# Side-chain replacements in a minibinder against a Holophagaceae phosphatase-domain protein

A methionine flanked by tyrosines marks the site, on a strand beside a helix of the target, a tyrosine-specific protein phosphatase domain-containing protein from Holophagaceae. A 93-residue minibinder pairs its second strand with that strand and lays its fourth helix against the target helix. All structures and binding outcomes here are predicted, and none is measured.

Target sequence: MLPLALLLPPALVAPEAPRPVLVEPRPGLYVLNGAPTAEIYRLVKQRHITHVIDFRTDAELGPEGVLENERIQELGSVYMRYALAEAPPAPDFVSIRALLQGLPAGSRVLVHCATGNRAAAAICPWLVLDRGMALPAALETCRQAGMRVARTDEAVRTYLGGI

Starting binder: MRRRSSRRRTLRISLELFLKRPGDLKDYIKKLEDAEDVEELEEVLDEIEEKYVDGGDDRPGGFEIEISYPDPNVDRVAAFILNLLRMLYKLAR

Predicted starting complex, target first:
Amino acid sequence: MLPLALLLPPALVAPEAPRPVLVEPRPGLYVLNGAPTAEIYRLVKQRHITHVIDFRTDAELGPEGVLENERIQELGSVYMRYALAEAPPAPDFVSIRALLQGLPAGSRVLVHCATGNRAAAAICPWLVLDRGMALPAALETCRQAGMRVARTDEAVRTYLGGI
Amino acid sequence: MRRRSSRRRTLRISLELFLKRPGDLKDYIKKLEDAEDVEELEEVLDEIEEKYVDGGDDRPGGFEIEISYPDPNVDRVAAFILNLLRMLYKLAR
Repeated sequence: MLPLALLLPPALVAPEAPRPVLVEPRPGLYVLNGAPTAEIYRLVKQRHITHVIDFRTDAELGPEGVLENERIQELGSVYMRYALAEAPPAPDFVSIRALLQGLPAGSRVLVHCATGNRAAAAICPWLVLDRGMALPAALETCRQAGMRVARTDEAVRTYLGGI
Repeated sequence: MRRRSSRRRTLRISLELFLKRPGDLKDYIKKLEDAEDVEELEEVLDEIEEKYVDGGDDRPGGFEIEISYPDPNVDRVAAFILNLLRMLYKLAR
């Protein structure tokens, strides 16, 4: 007997808020595809995250977002915030590559933004240039991790095309 | 017992300025490498913050990174900042 919910057209059912999905493109580096709800604190503990990188702007932090730095610190982890535009310029990709390459051996990193789009894009040049992933595979990896906005995808490809 | 944020440090650094002034990167890399204890590390971090966020006549522009950590993590954060500056120096050349 099929559940009754299978008989409703998808357009007539109000969509639930997207649930965050944790993607691990490289061992010890996690991308949150979705909103950074309170679930992130459970994930930080469960995955033994040592560093959180938050790509949100000041305007995006809201009442709950401004609490994240304190709560990550209470878990014993380092909180970093690097405000990132939806179409990041080349200096931002240089800085993000330096951030990721600068992490101490044994670091376990969670990257997120408000939706996952910028966080997934942020790691893509690093996958290619610093981890040796072929460009088509890196783009596919980042798109699966949450990179979905056309101008964000284009910014990544422009940066990598100019190297 | 619950602890208040008075046991934390927030460090803000303008990464665009460091990319434009590689000599500053080299100097701070050396200072961090030469620090022999937590107090010396904190002094270098204080100087970076004072000079590139709140200090002097130079208010850095461009992109900034904000790093927040508990006091007991000073060694881990200092090691990260050292590696960050080393990587910025290599990528900026």

Each round is compared with the parent, the best design so far. Replacements are carried forward only when the variant ranks higher.

## Round 1: P60Q and S68Y

Binder loop residue Pro60 has no stable target contact, while Ser68, on strand 2, touches target Gln73 and Tyr79 and pairs with the latter's backbone. Predicted affinity increases, and both replacements are kept. Tyr68 preserves these interactions and also reaches target Asn69, whereas Gln60 stays unengaged. The ring's broader surface is the likelier cause, though it is not tested alone.

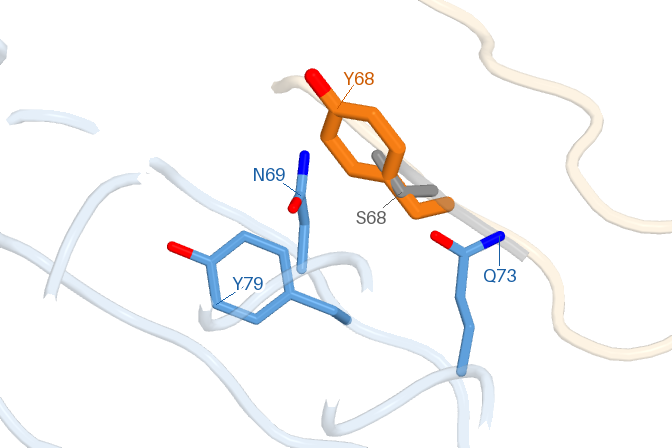
S68Y beside target Asn69, Gln73 and Tyr79, with the old side chain gray, the new one orange and target residues blue. Only one of the repeated predictions is pictured each time, with dashes for its possible hydrogen bonds; some don't hold up in repeat predictions, and the text doesn't count them.

## Round 2: L19I and F63Q

Leu19, in binder helix 1, touches target Pro91, and loop residue Phe63 rests against target Pro89, Pro91 and Asp92. The variant ranks higher and becomes the parent. Ile19 adds target Val94, while Gln63 shifts to target Tyr82. Either the added packing or a more polar loop near the aspartate could help.

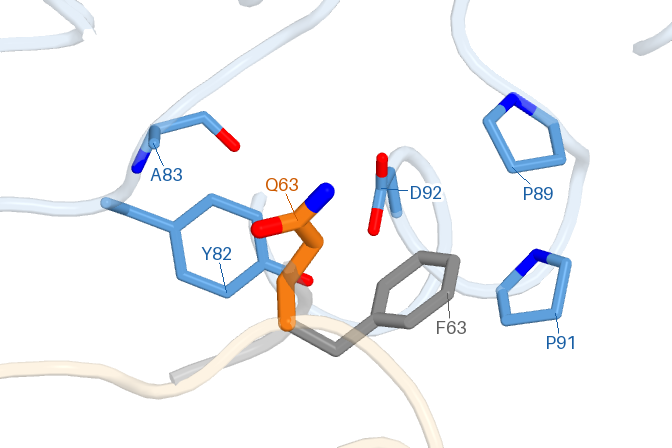
F63Q with target Tyr82, Ala83, Pro89, Pro91 and Asp92.

## Round 3: L15Q and E66K

Binder Leu15, in helix 1, contacts target Tyr82 and Ser95. On strand 2, Glu66 forms a backbone hydrogen bond and a salt bridge with target Arg81 but lies near the like-charged target Asp58. Predicted affinity is essentially unchanged. Gln15 hydrogen-bonds to target Tyr82 and Asp92, and Lys66 bridges to Asp58 while facing Arg81's positive charge. Attraction and repulsion swap partners and may roughly balance.

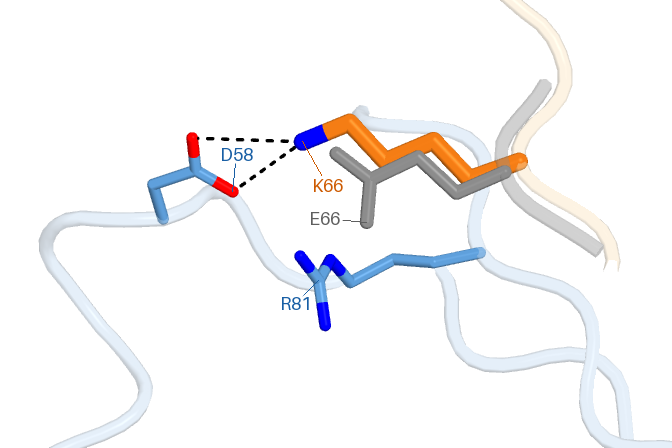
E66K with target Asp58 and Arg81.

## Round 4: I19E and L91I

Binder Ile19 meets target Pro91 and Val94, and Leu91, in helix 4, lies against target Arg97 and Ala98. The variant ranks about level with the parent. Glu19 only grazes Val94, while Ile91 keeps leucine's partners and adds Val94. The changes may offset each other, or packing at position 19 may matter little.

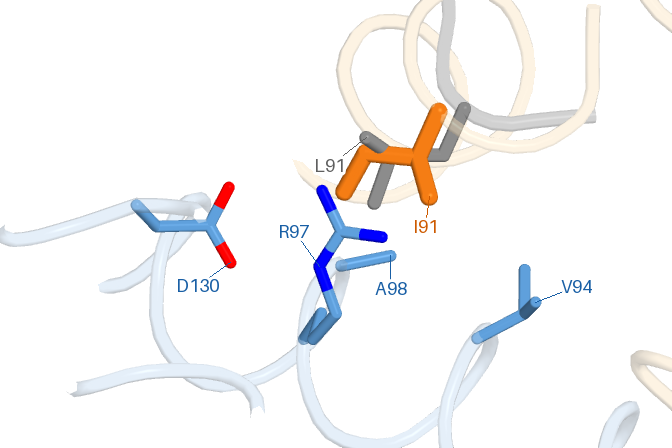
L91I with target Val94, Arg97, Ala98 and Asp130.

## Round 5: I19V and Y69H

Binder Ile19 touches target Pro91 and Val94, while loop residue Tyr69 contacts target Val78 and makes a backbone hydrogen bond to target Gln73. Predicted affinity decreases. Val19 has no lasting contact, and His69 keeps Val78 but loses the hydrogen bond. Since round 4 tolerates reduced packing at position 19, the histidine is the stronger suspect.

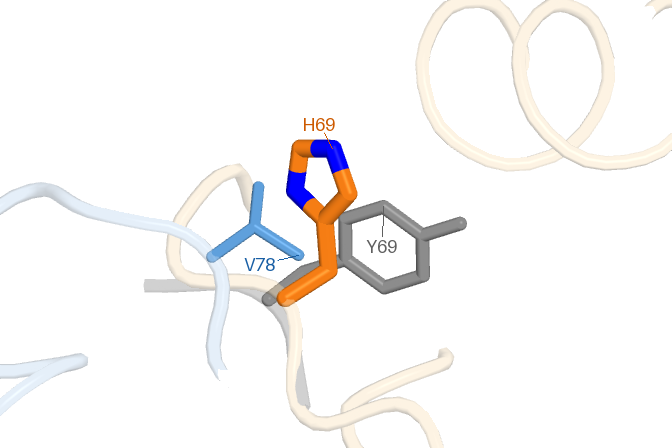
Y69H beside target Val78.

## Round 6: Y69E and L88I

Binder Tyr69, which meets target Gln73 and Val78, is replaced along with Leu88, which touches target Ala98 from helix 4. This pair ranks lower. The Val78 and Ala98 contacts persist, but the bond to Gln73 again disappears. A carboxylate probably suits the nonpolar valine poorly, although β-branched Ile88 may also strain the helix.

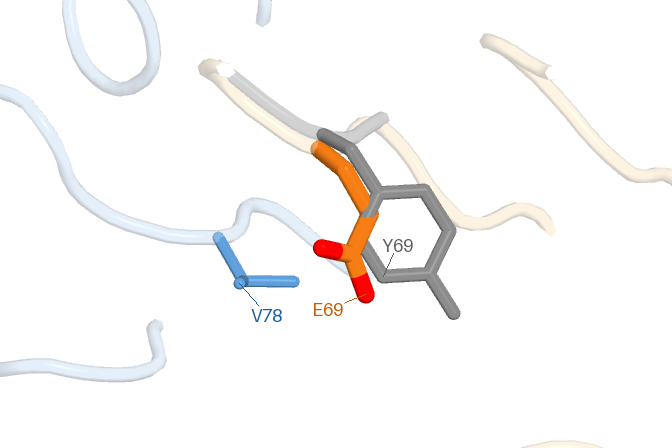
Y69E beside target Val78.

## Round 7: I67V and Y68I

On binder strand 2, Ile67 presses against target Met80, and Tyr68 covers target Asn69, Gln73 and Tyr79. Predicted affinity decreases sharply. Both new residues keep the same partners, but binder helix 1 loses contact with target Pro91, Val94 and Ser95. Smaller side chains may fill the interface less well and shift the binder.

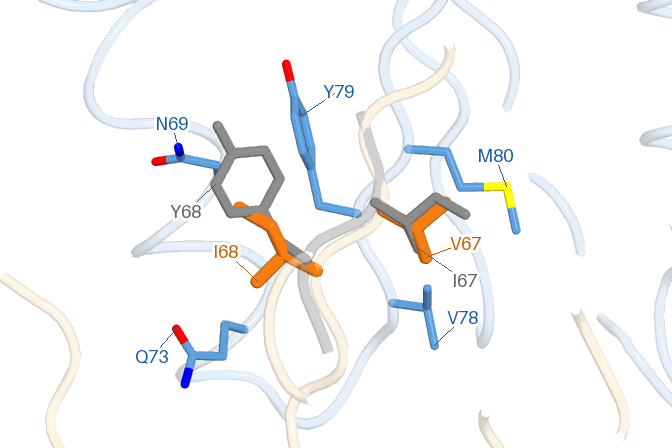
Y68I and I67V with target Asn69, Gln73, Val78, Tyr79 and Met80.

## Round 8: L88M and L91D

Binder Leu88 and Leu91 share target Ala98, and Leu91 also touches target Arg97. The variant ranks far lower. Met88 only brushes Ala98, Asp91 scarcely reaches target Val94, and binder helix 1 loses packing too. Short, charged aspartate probably cannot replace leucine's nonpolar surface, even near an arginine, though the methionine may share responsibility.

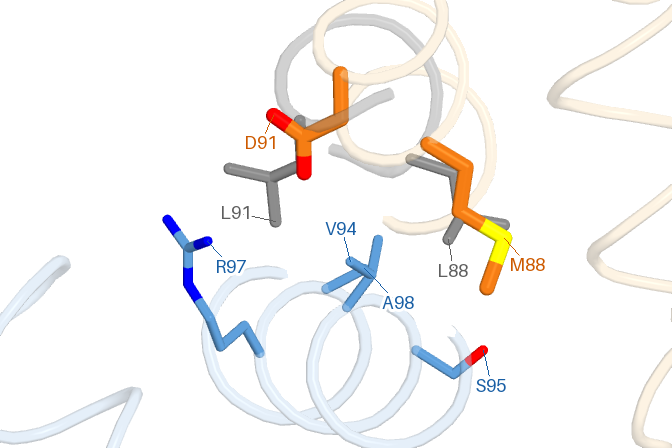
L91D and L88M with target Val94, Ser95, Arg97 and Ala98.

## Round 9: N83Q and L84T

In binder helix 4, Asn83 sits against target Gly102, and Leu84 against target Ala98 and Leu99. Predicted affinity decreases. The new residues have the same partners, so the contacts do not explain the result. Threonine's smaller hydrophobic surface and lower helix propensity are possible causes.

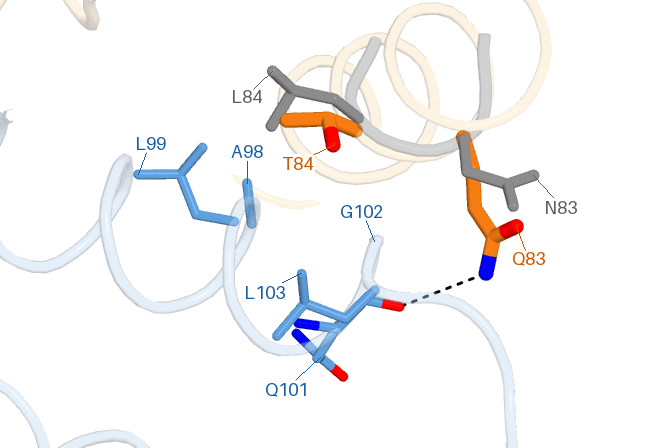
L84T and N83Q with target Ala98, Leu99, Gln101, Gly102 and Leu103.

## Round 10: E66G and I67V

Binder Glu66 pairs with target Arg81 through both backbone and charge, and neighboring Ile67 contacts target Met80. The design ranks far below the parent. Gly66 keeps the backbone bond but loses the salt bridge, while Val67 still touches Met80. Flexible glycine may loosen the strand, and valine offers the methionine less surface.

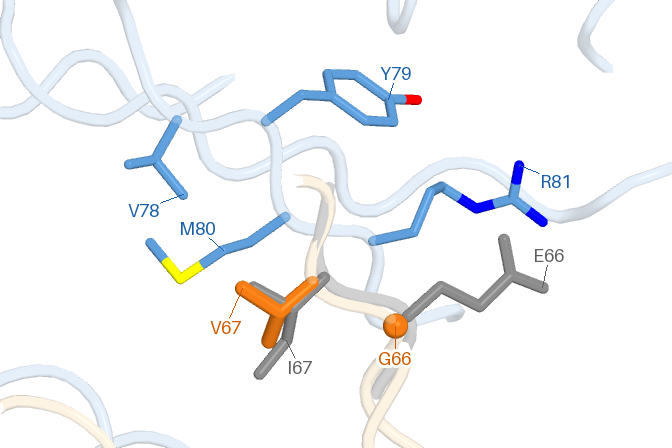
E66G and I67V with target Val78, Tyr79, Met80 and Arg81.

## Round 11: L15F and I65L

Binder Leu15 touches target Tyr82 and Ser95, and Ile65, on strand 2, sits among target Met80, Tyr82 and Leu99. Predicted affinity increases, and both replacements enter the parent. Their partners are unchanged, but binder Gln63 gains target Pro91 and binder Phe80 gains target Pro104, while Ile19 disengages. A better fit around Tyr82 is plausible, though neither replacement can be credited alone.

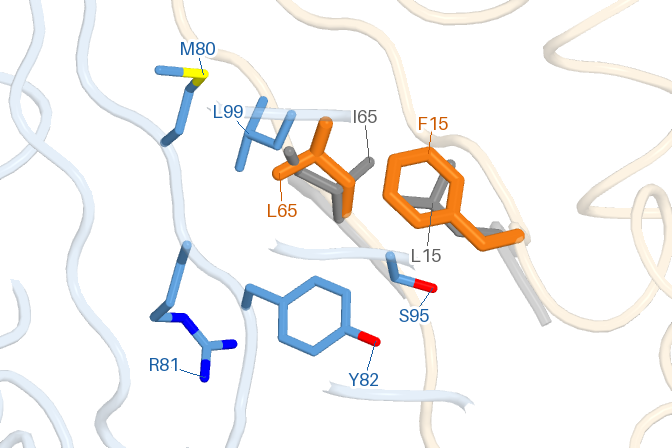
I65L and L15F with target Met80, Arg81, Tyr82, Ser95 and Leu99.

## Round 12: L84I and L91F

In this parent, Leu84 touches target Leu99, and Leu91 touches target Arg97 and Ala98. The ranking hardly moves, so the parent stands. Ile84 retains Leu99, and Phe91 additionally reaches target Gln101 and Asp130. Both positions seem to accept these nonpolar alternatives, without a net gain from the wider contact.

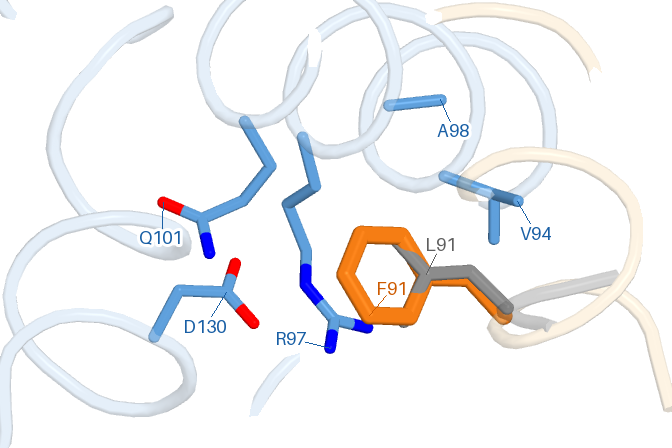
L91F with target Val94, Arg97, Ala98, Gln101 and Asp130.

## Round 13: F15Y and L91Y

Binder Phe15 lies against target Tyr82 and Ser95, and binder Leu91 against target Arg97 and Ala98. A large decrease in predicted affinity follows. Tyr15 keeps its partners, but Tyr91 only skims Arg97, and binder Leu84 loses target Leu99. Phenylalanine is tolerated at both positions, suggesting that an added hydroxyl is hard to accommodate at one or both.

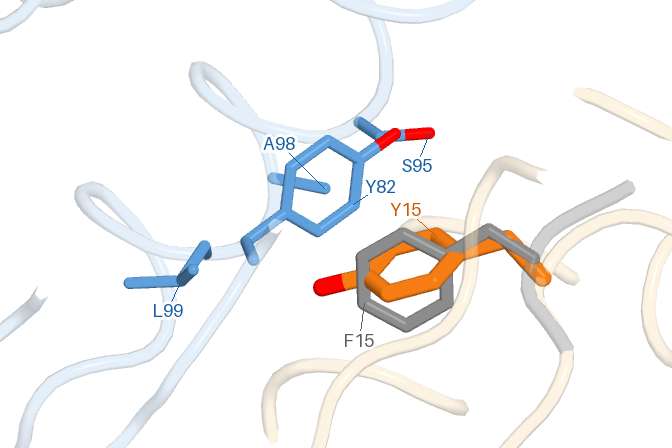
F15Y with target Tyr82, Ser95, Ala98 and Leu99.

## Round 14: E66L and L84F

Binder Glu66 forms its salt bridge with target Arg81, and binder Leu84 contacts target Leu99. The variant ranks much lower. Leu66 keeps the backbone bond and rests on Arg81 without charge pairing, while Phe84 touches target Ala98 and Leu99. The lost salt bridge, crowding by the ring, or both may be responsible.

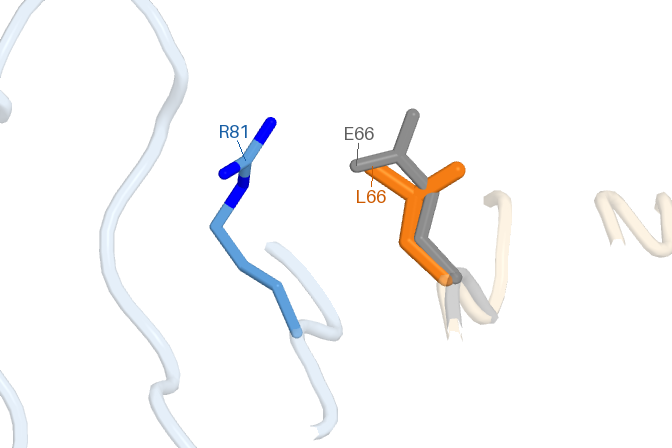
E66L beside target Arg81.

## Round 15: R9L and I67V

Binder loop residue Arg9 only grazes target Gln73, while Ile67 sits against target Met80. Predicted affinity decreases steeply. Leu9 makes no stable contact, and although Val67 retains Met80, binder Leu65 loses it. Every variant containing I67V ranks far lower, which implicates the missing methyl group, although this replacement is never made alone.

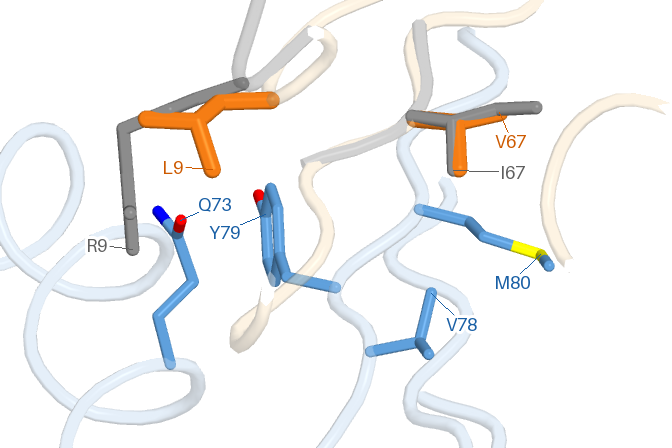
I67V and R9L with target Gln73, Val78, Tyr79 and Met80.

## The design carrying L15F, L19I, P60Q, F63Q, I65L and S68Y

The best design overall comes from round 11 and includes the replacements of rounds 1 and 2. It ranks far higher than the starting binder, and its interface is predicted with confidence.

Final binder: MRRRSSRRRTLRISFELFIKRPGDLKDYIKKLEDAEDVEELEEVLDEIEEKYVDGGDDRQGGQELEIYYPDPNVDRVAAFILNLLRMLYKLAR

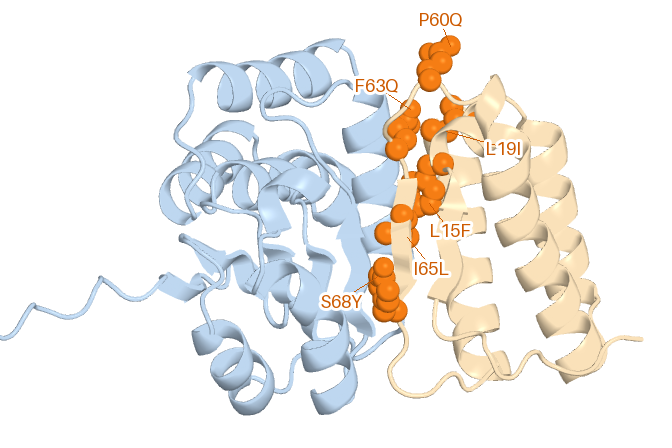
The whole final complex, with the target pale blue, the binder pale orange and side chains that differ from the start as orange spheres.

## What the predictions favor

The predictions favor a binder strand that pairs with the backbone of target Tyr79 and Arg81, while binder Leu65, Ile67 and Phe80 surround target Met80 with bulky nonpolar side chains. On that strand, they prefer tyrosine at 68 and a charged residue able to form a salt bridge at 66. Nearby, binder Phe15 covers target Tyr82, and polar Gln63 hydrogen-bonds to target Ser95 and the Pro91 backbone. Along target Arg97, Ala98 and Leu99, the preference is for nonpolar residues at binder positions 84, 88 and 91, with leucine serving at each.

Because replacements come in pairs, the warnings for individual binder positions are inferences. The predictions disfavor shortening Ile67, removing the charge at 66, exchanging Tyr69 for histidine or glutamate, placing threonine or phenylalanine at 84, and introducing a carboxylate or hydroxyl at 91.